The target is a FAS1 domain-containing protein from a fungus of the order Agaricales. The site of interest is a mostly helical surface that mixes hydrophobic side chains with charged and polar ones.

The target sequence, which may be one domain of the protein: MPSLADLLTIESSASVFYSYARELSLSEVFSQEREGQGLTLLVPTNKAVMALARKPHQGPSPANTDSDVTISEEEFERNSKDNVRRWVEAHIIPKSLLTFSKHATYDTLLEGKSISFISDLEGDEASEDWKKVAIEERINILSMRKASNGVMYLIDGTIDPESGST

The starting binder, a helical miniprotein of 72 residues: DEEEELLQKFLRIFIRFPEEGDYDIEAIFDMFMKEVRSSDDFEYALELAEDMLEIFEYFFRRHRRRHHRRRR

Folding the sequences together gives this model.
């Protein structure tokens, strides 16, 4: 059974996400075997990433250009890398198998960011069926691939690392 | 569809320039603009090219710094 790293390499629709994720040392977890603590990756398609008005490395807002008054190139690079880290972490749930209910919420690797999953289920029903799940009320799951160390969902939108703070 | 094909053309340009290779920004820009000029939907193609160049510049800056350190 391929690892999450192998699946990311094979999936052509994940190439932009994986390019960003490889910039981070955390990407080593995609190859790690972890009993009882696999990962779920919510991988946006290339089209979904390109639809962002602000790309992952740019961060939340450019309106504060005054904050860039006099920063070293090292600080600028550190800020860009931190923006990418937060974005990638927001797409990773440290749990290999999700169960969906009428409304389920799972924490991401990003501190303070949780992702909501809405399903067309009744009462206390729970299912692993991803096909009618809406992520953050607006994102659909396009496909699912199981890996040796988790699950990869290809999604048609992006997770906003900043949305959970408001 | 034509939008997906255009995206794949730009991604192929993006992937072809390895992190450790020499970069010619002007040549990459010319390659993107060639695809824009040949596109049936010029406005969409131009916007996509600008997005790809923004992403490429980010990775190019990081790649350039690594090559400077390795040479020293």
């Amino acid at each position: 059974m391929p690892s999450l790293a192998d699946l990311l390499t094979i999936e052509s629709s994940a190439s932009v996400f994986y390019s960003y994720a490889r910039e981070l040392s955390l990407s080593e977890v995609f190859s790690q075997e972890r009993e009882g603590q696999g990962l779920t990756l919510l991988v946006p398609t290339n089209k979904a990433v390109m639809a962002l008005a602000r790309k992952p490395h740019q961060g939340p807002s450019p309106a504060n250009t005054d904050s860039d008054v006099t920063i070293s190139e090292e600080e600028f690079e550190r800020n860009s890398k931190d923006n990418v880290r937060r974005w990638v972490e927001a797409h990773i749930i440290p749990k290999s198998l999700l169960t969906f209910s009428k409304h389920a919420t799972y924490d991401t690797l990003l501190e303070g960011k949780s992702i909501s999953f809405i399903s067309d289920l009744e009462g206390d029903e729970a299912s692993e069926d991803w096909k009618k799940v809406a992520i953050e009320e607006r994102i659909n799951i396009l496909s699912m691939r199981k890996a040796s160390n988790g699950v990869m969902y290809l999604i048609d939108g992006t997770i906003d690392p900043e949305s959970g703070s408001t | 569809d034509e939008e997906e094909e255009l995206l794949q053309k730009f991604l192929r340009i993006f992937i072809r320039f390895p992190e450790e290779g020499d970069y010619d920004i002007e040549a990459i820009f010319d390659m993107f603009m060639k695809e824009v000029r040949s596109s049936d939907d010029f406005e969409y193609a131009l916007e996509l090219a600008e997005d790809m160049l923004e992403i490429f510049e980010y990775f190019f800056r990081r790649h350039r710094r690594r090559h400077h350190r390795r040479r020293r």

All structures and binding effects here are computed by a model rather than measured. Every mutation is in the binder, and each mutant is compared with the parent sequence, the best design so far. Mutations are carried forward only when the mutant ranks higher.

Problem: What do p.Tyr58Leu and p.Phe59Glu do in helix 3?

Solution: The mutant scores far below the parent sequence. Binder Tyr58 originally rests against target Tyr20, His57, Ser80 and Val84, and binder Phe59 against target Ser19, Tyr20 and Glu23. The mutant has no reliable pose. Both rings are gone, and the new glutamate may repel target Glu23, but these effects cannot be separated.

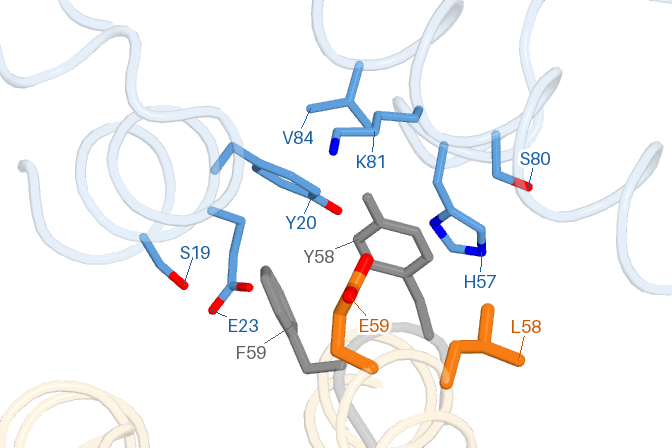
Mutations p.Tyr58Leu and p.Phe59Glu near target Tyr20, Glu23 and His57, with old side chains gray, new ones orange and target residues blue. Throughout, dashed lines are the polar contacts of just the one model drawn; a bond that most other predictions lack is treated as absent in the text.

Problem: How do p.Leu48Ile, p.Asp51Lys and p.Tyr58Thr fare in the same helix?

Solution: Predicted affinity decreases sharply. In the parent sequence, Leu48 and Asp51 touch target Met50, and Asp51 forms a salt bridge with target Lys55. The mutant cannot be placed with confidence, perhaps because of the reversed charge, the missing ring, or both.

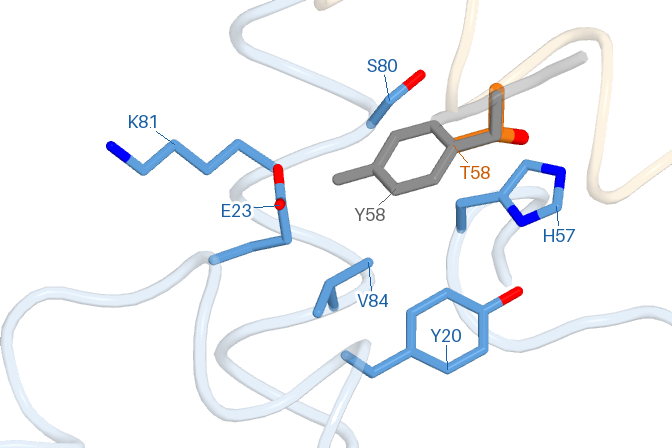
Mutation p.Tyr58Thr laid onto the parent's pose, near target Tyr20, His57 and Val84.

Problem: What about p.Leu11Met in helix 1 with p.Asp51Glu?

Solution: The ranking hardly moves. Binder Met11 keeps leucine's contact with target Asn46 and adds Val16. Binder Glu51 preserves the salt bridge to target Lys55 but leaves Met50, while binder Glu54 loses target His57. Gains and losses may cancel.

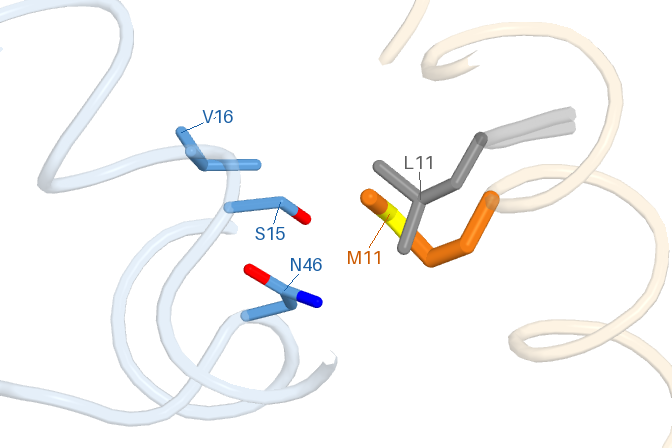
Mutation p.Leu11Met beside target Ser15, Val16 and Asn46.

Problem: What follows from p.Asp51Asn and p.Arg61Lys?

Solution: This mutant scores about level with the parent sequence. Binder Asn51 replaces the salt bridge with hydrogen bonds to target Lys55 and the Met50 backbone, suggesting that a neutral polar group can serve here. Binder Lys61 only grazes target Phe76, where arginine packed, and binder Glu54 loses contacts with target His57 and Gln58.

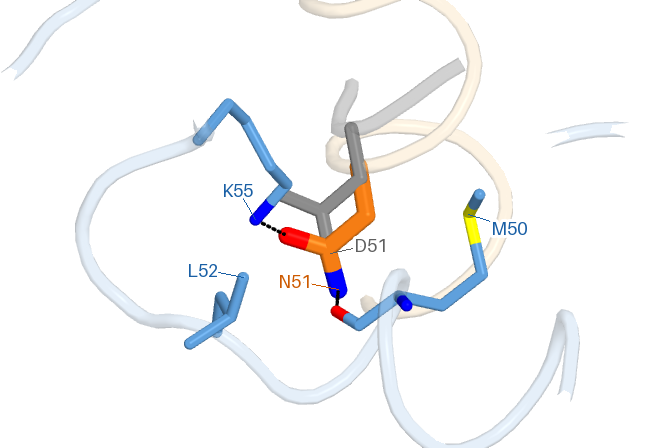
Mutation p.Asp51Asn beside target Met50 and Lys55.

Problem: What does p.Tyr58Arg do alone?

Solution: It is predicted to impair binding, and no dependable pose emerges. Arginine is large, but its flexible, charged side chain probably cannot replace an aromatic ring among target Tyr20, His57 and Val84.

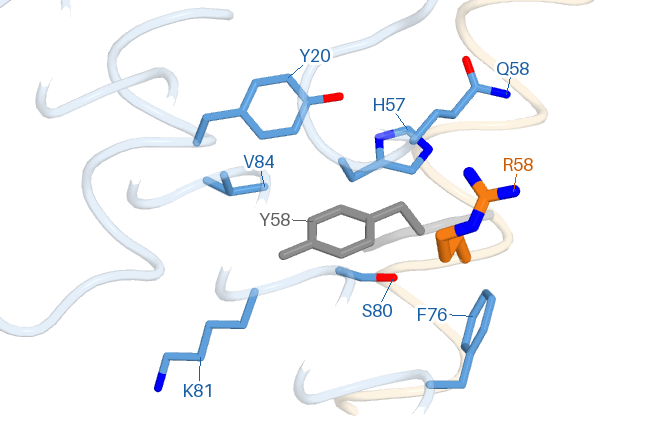
Mutation p.Tyr58Arg laid onto the parent's pose, among target Tyr20, His57 and Val84.

Problem: And p.Phe59Ala alone?

Solution: The mutant underperforms in silico, and its placement is uncertain. A methyl group presumably leaves bare the surface that phenylalanine covers on target Ser19, Tyr20 and Glu23.

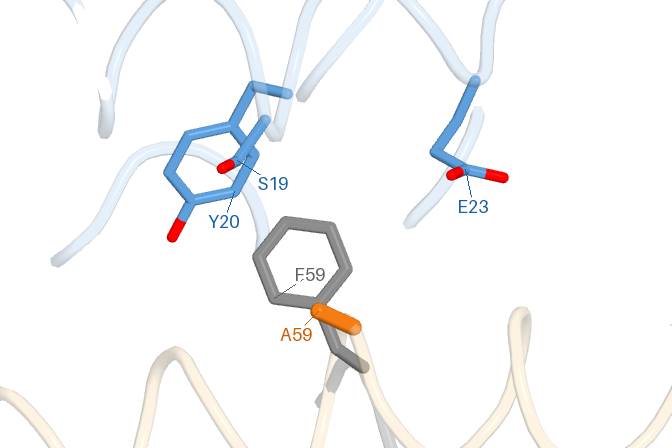
Mutation p.Phe59Ala facing target Ser19, Tyr20 and Glu23.

Problem: How does p.Glu19Lys in helix 1 combine with p.Phe59Met and p.Arg65Gln?

Solution: Predicted affinity is about unchanged. Binder Met59 still covers target Ser19 and Tyr20, though not Glu23, so a sizeable nonpolar chain seems able to stand in for the ring. Binder Gln65 touches target Glu77 but lacks arginine's salt bridges to Glu73 and Glu77. Binder position 19, previously without steady contact, brings a positive charge near target Arg22.

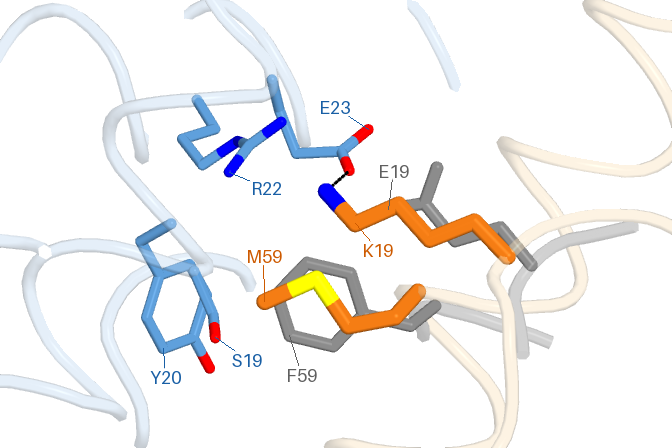
Mutations p.Phe59Met and p.Glu19Lys near target Ser19, Tyr20 and Arg22.

Problem: What happens with p.Glu19His and p.Leu48Pro?

Solution: The pair ranks lower and yields no trustworthy pose. Binder Glu19 has no steady partner to lose, whereas Leu48 lies against target Met50. Proline tends to disrupt helices, making it the likelier cause, though it is not tested alone.

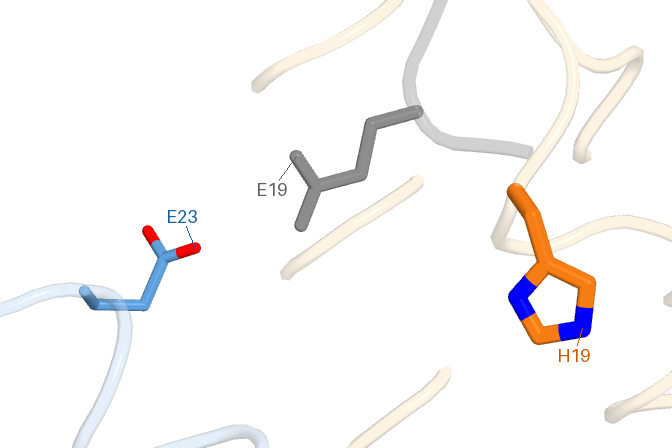
Mutation p.Glu19His laid onto the parent's pose, with target Glu23.

Problem: What is the effect of p.Arg64Thr, late in helix 3?

Solution: The mutant ranks about equally. The salt bridge from binder Arg64 to target Glu73 disappears, as does binder Arg65's packing against that glutamate. This bridge appears dispensable, as solvent-exposed ones often are.

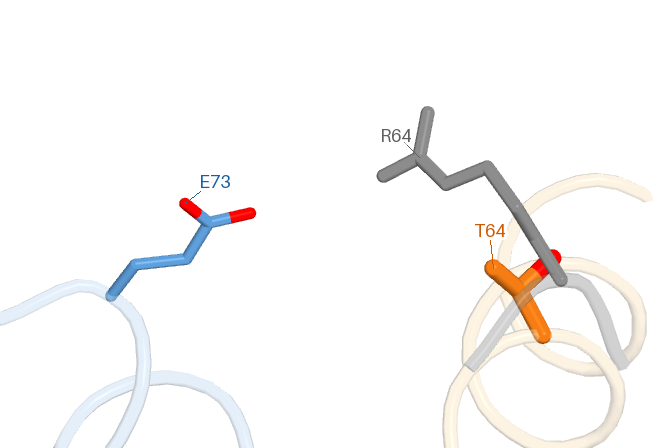
Mutation p.Arg64Thr near target Glu73.

Problem: Where do p.Tyr58Leu and p.Arg62Tyr leave the design?

Solution: It scores below the parent sequence. Binder Arg62 originally pairs with target Glu23 and Glu77 while sitting near the like charge of Lys81. Without a credible mutant pose the cause is uncertain, but the result fits the other replacements of binder Tyr58.

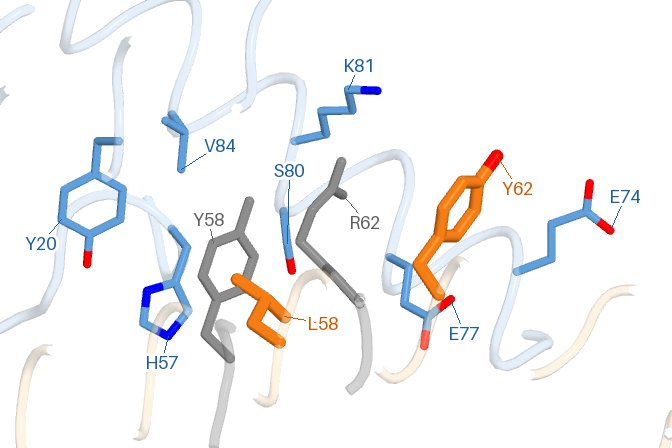
Mutations p.Tyr58Leu and p.Arg62Tyr near target Tyr20, Glu77 and Lys81.

Problem: What comes of p.Phe59Tyr, p.Arg61Thr and p.Arg64Met?

Solution: Predicted affinity decreases greatly, with no reliable pose. In the parent sequence these positions meet the target's Tyr20 patch, Phe76 and Glu73, respectively. Since binder Arg64 has already seemed dispensable, suspicion falls mainly on the other two mutations.

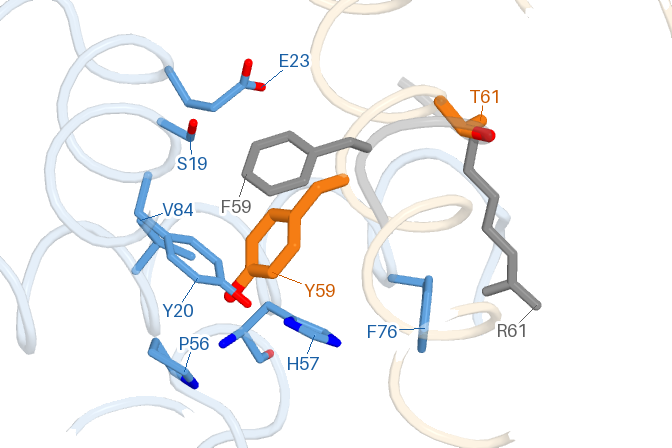
Mutations p.Phe59Tyr and p.Arg61Thr laid onto the parent's pose, near target Tyr20, Glu23 and Phe76.

Problem: What do p.Pro18Val in helix 1 and p.Phe32Met in helix 2 do?

Solution: The mutant ranks higher and becomes the parent sequence. Neither old residue has a steady target contact, nor does Met32, but binder Val18 now brushes target Ser19 and Arg22. Binder Arg62 gains packing against target Lys81, while binder Arg65 loses target Glu73. Removing proline may steady helix 1, although neither mutation is isolated.

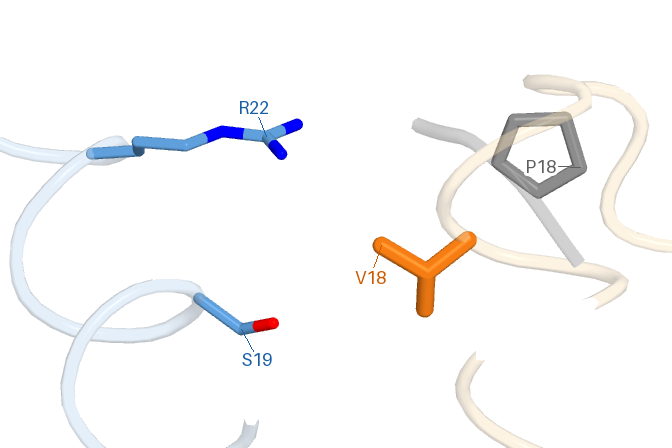
Mutation p.Pro18Val near target Ser19 and Arg22, with the old binder laid onto the new pose.

Problem: How does p.Met31Val, also in helix 2, fare?

Solution: It outperforms the parent sequence in silico and is kept. Neither side chain contacts the target steadily. Elsewhere, binder Glu4 and Gln8 gain hydrogen bonds to target Asn46 and the Ser12 backbone, while binder Leu7, Leu11 and Ile15 lose some packing. The contacts offer no direct explanation, though the binder's helices may settle differently.

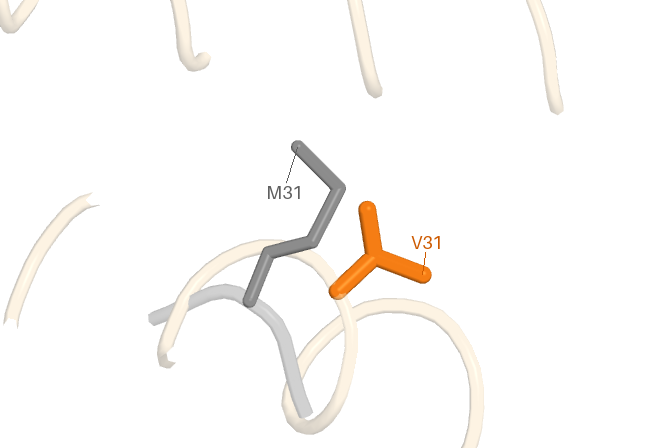
Mutation p.Met31Val, with no target residue close enough to draw.

Problem: What about p.Glu19Arg with p.Glu43Asp and p.Glu54Asp in helix 3?

Solution: Together they are predicted to impair binding. Binder Asp54 retains hydrogen bonds to target His57 and Gln58 but loses glutamate's packing there, plausibly because it is shorter. Binder Arg19 skims target Thr9, and binder position 43 stays off the interface. Helix 1 also trades its new hydrogen bonds for other contacts, so the cause is unresolved.

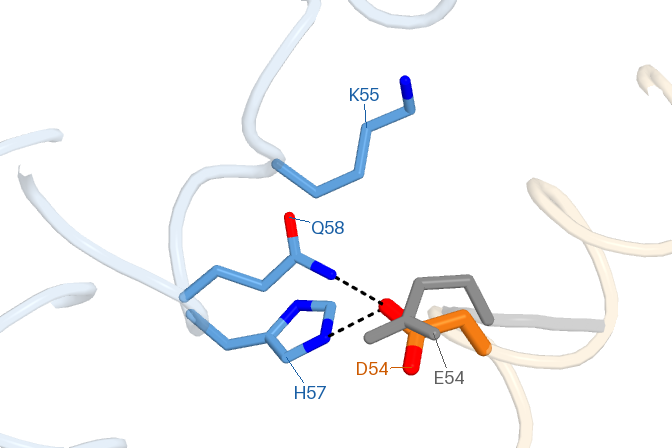
Mutation p.Glu54Asp beside target Lys55, His57 and Gln58.

Problem: What if p.Glu19Arg comes with p.Leu7Phe in helix 1?

Solution: The mutant ranks far lower. Binder Leu7 touches target Asn46, and phenylalanine reaches Val16 and Met50 as well, while binder Arg19 finds no steady partner. These contacts do not explain the drop, although the bulky ring might disturb how the helices sit.

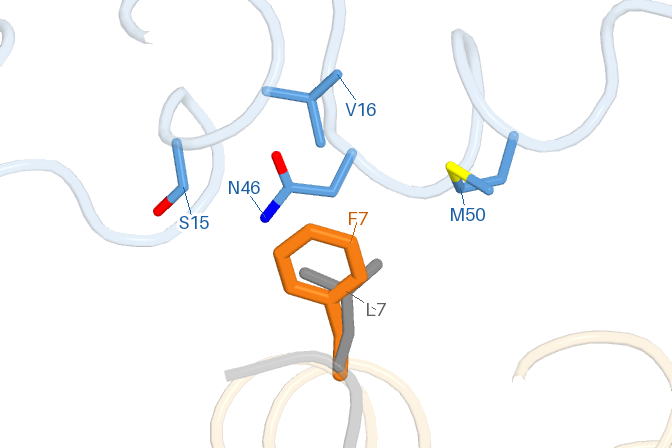
Mutation p.Leu7Phe among target Val16, Asn46 and Met50.

Problem: What does p.Phe59Tyr do by itself?

Solution: Predicted affinity decreases steeply, and the binder cannot be confidently placed. The only addition is a hydroxyl group. Where phenylalanine meets target Ser19, Tyr20 and Glu23, there may be no room for that polar tip, or no suitable partner.

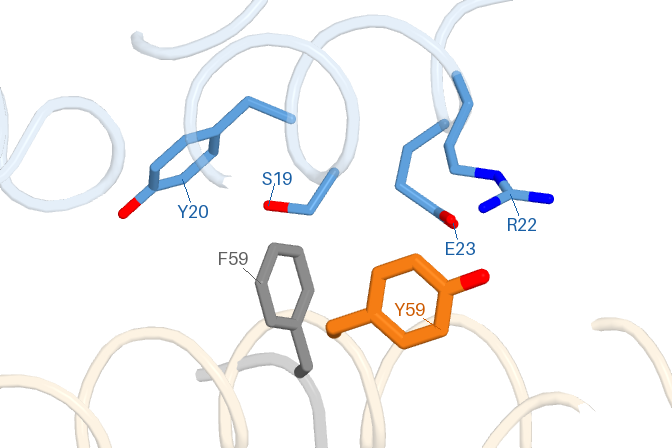
Mutation p.Phe59Tyr facing target Ser19, Tyr20 and Glu23.

Problem: How do p.Leu11Val, p.Glu19Arg and p.Arg62Glu fare together?

Solution: They score above the parent sequence, and all are carried forward. Binder Glu62 gives up arginine's salt bridge to target Glu23 but forms one with Lys81, replacing a likely repulsion. Binder Val11 nestles against target Val16 and Asn46, whereas leucine only grazed Ser15 and Val16. Helix 1 again exchanges hydrogen bonds for packing, with its Leu7 meeting target Lys47 and Met50 and its Phe14 meeting target Ser19. Binder Arg19 has no steady contact and also occurs in lower-ranked mutants, so it may be a bystander.

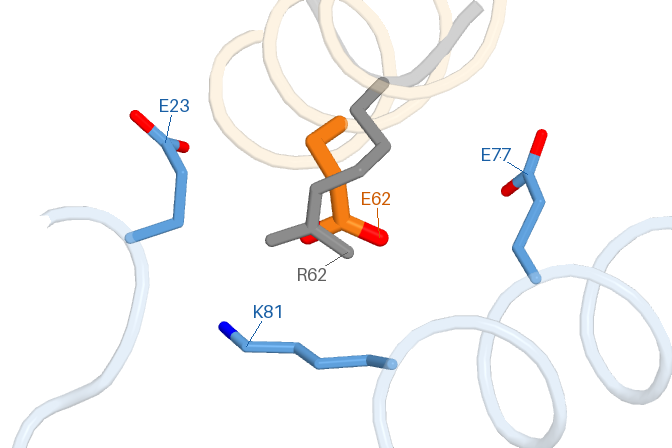
Mutation p.Arg62Glu among target Glu23, Glu77 and Lys81.

Problem: What results from p.Glu4Asp, p.Asp51Arg and p.Arg61Ala?

Solution: This mutant underperforms in silico. Binder Arg51 puts a positive charge beside target Lys55, where aspartate made a salt bridge. Binder Ala61 cannot keep the bridges that Arg61 now makes to target Glu73 and Glu77, and binder position 4 loses a faint contact with target Lys47. Binder Glu54 shifts from target His57 and Gln58 toward Lys55. Either charge change could be responsible.

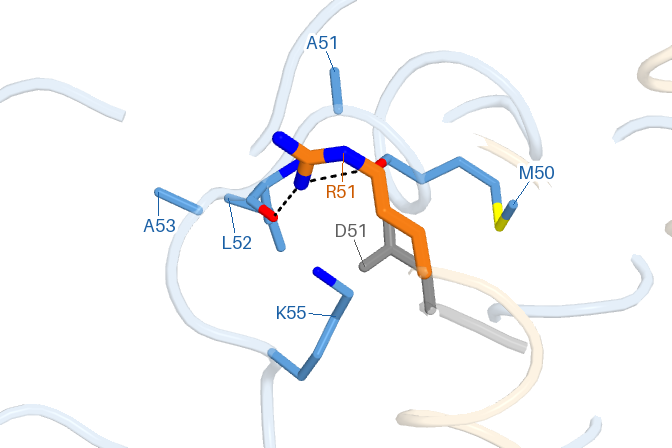
Mutation p.Asp51Arg beside target Met50 and Lys55.

Problem: What do p.Ile15Thr in helix 1 and p.Glu62Ala do?

Solution: Predicted affinity increases, and both are kept. Binder Thr15 preserves isoleucine's packing against target Ser15 and adds a hydrogen bond. Binder Ala62 loses the bridge to target Lys81 and only brushes Glu23, suggesting that removing arginine may have mattered more than forming that bridge. Binder Phe14 and Ile55 gain target Val16, and binder Leu48 gains target Met50, while binder Val11 and Glu54 lose contacts with target Val16 and His57, respectively. Neither mutation can take sole credit.

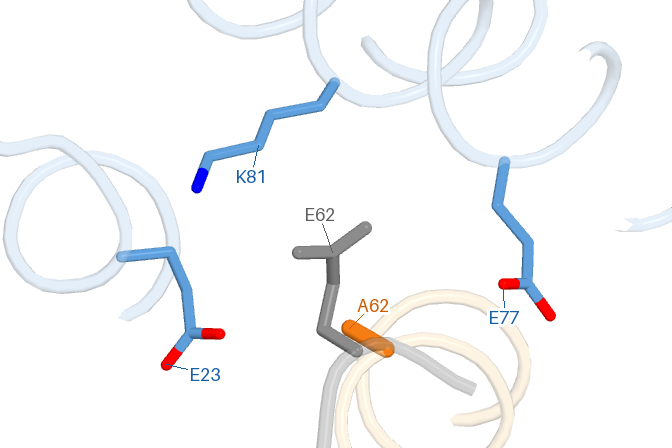
Mutation p.Glu62Ala among target Glu23, Glu77 and Lys81.

This mutant is the best design overall, ranking far above the start with a confidently predicted interface. It carries p.Leu11Val, p.Ile15Thr, p.Pro18Val, p.Glu19Arg, p.Met31Val, p.Phe32Met and p.Arg62Ala.

The final sequence: DEEEELLQKFVRIFTRFVREGDYDIEAIFDVMMKEVRSSDDFEYALELAEDMLEIFEYFFRAHRRRHHRRRR

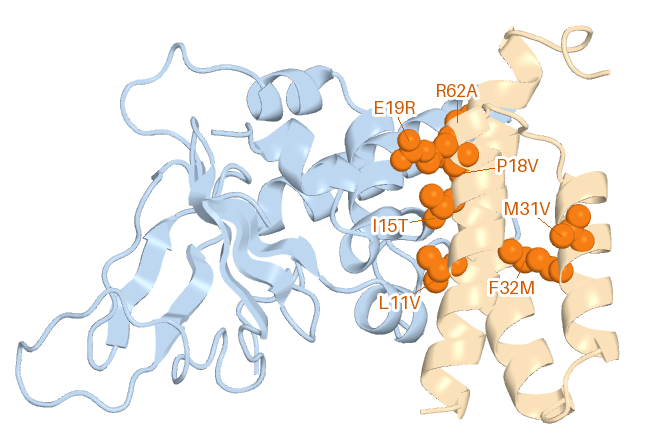
The final complex, with the target pale blue, the binder pale orange and side chains that differ from the start as orange spheres.

What, then, does this target want from a binder? The predictions favor a largely hydrophobic face on helix 3. At its center, binder Tyr58 lies among target Tyr20, His57 and Val84, and every mutant replacing it ranks lower. Binder position 59 suits a sizeable nonpolar side chain, phenylalanine or apparently methionine. Binder Leu48 and Met52 cover target Met50, and binder Ile55 meets target Val16 and Tyr20, although Met52 and Ile55 are never varied.

Around that face, the predictions favor an acidic or neutral polar residue at binder position 51, opposite target Lys55. Glutamate at binder position 54 and alanine or glutamate at 62 also fare well, on evidence from combined mutations. Helix 1 supplies further packing through Leu7, Val11 and Phe14, plus a hydrogen bond from Thr15. Valine is favored at binder position 31 despite lying off the interface, as is the pair Val18 and Met32.

The clearest things to avoid in the binder are arginine at 58 and tyrosine or alanine at 59. With less certainty, because they come with other mutations, the predictions also disfavor a positive charge at 51, proline at 48 and phenylalanine at 7.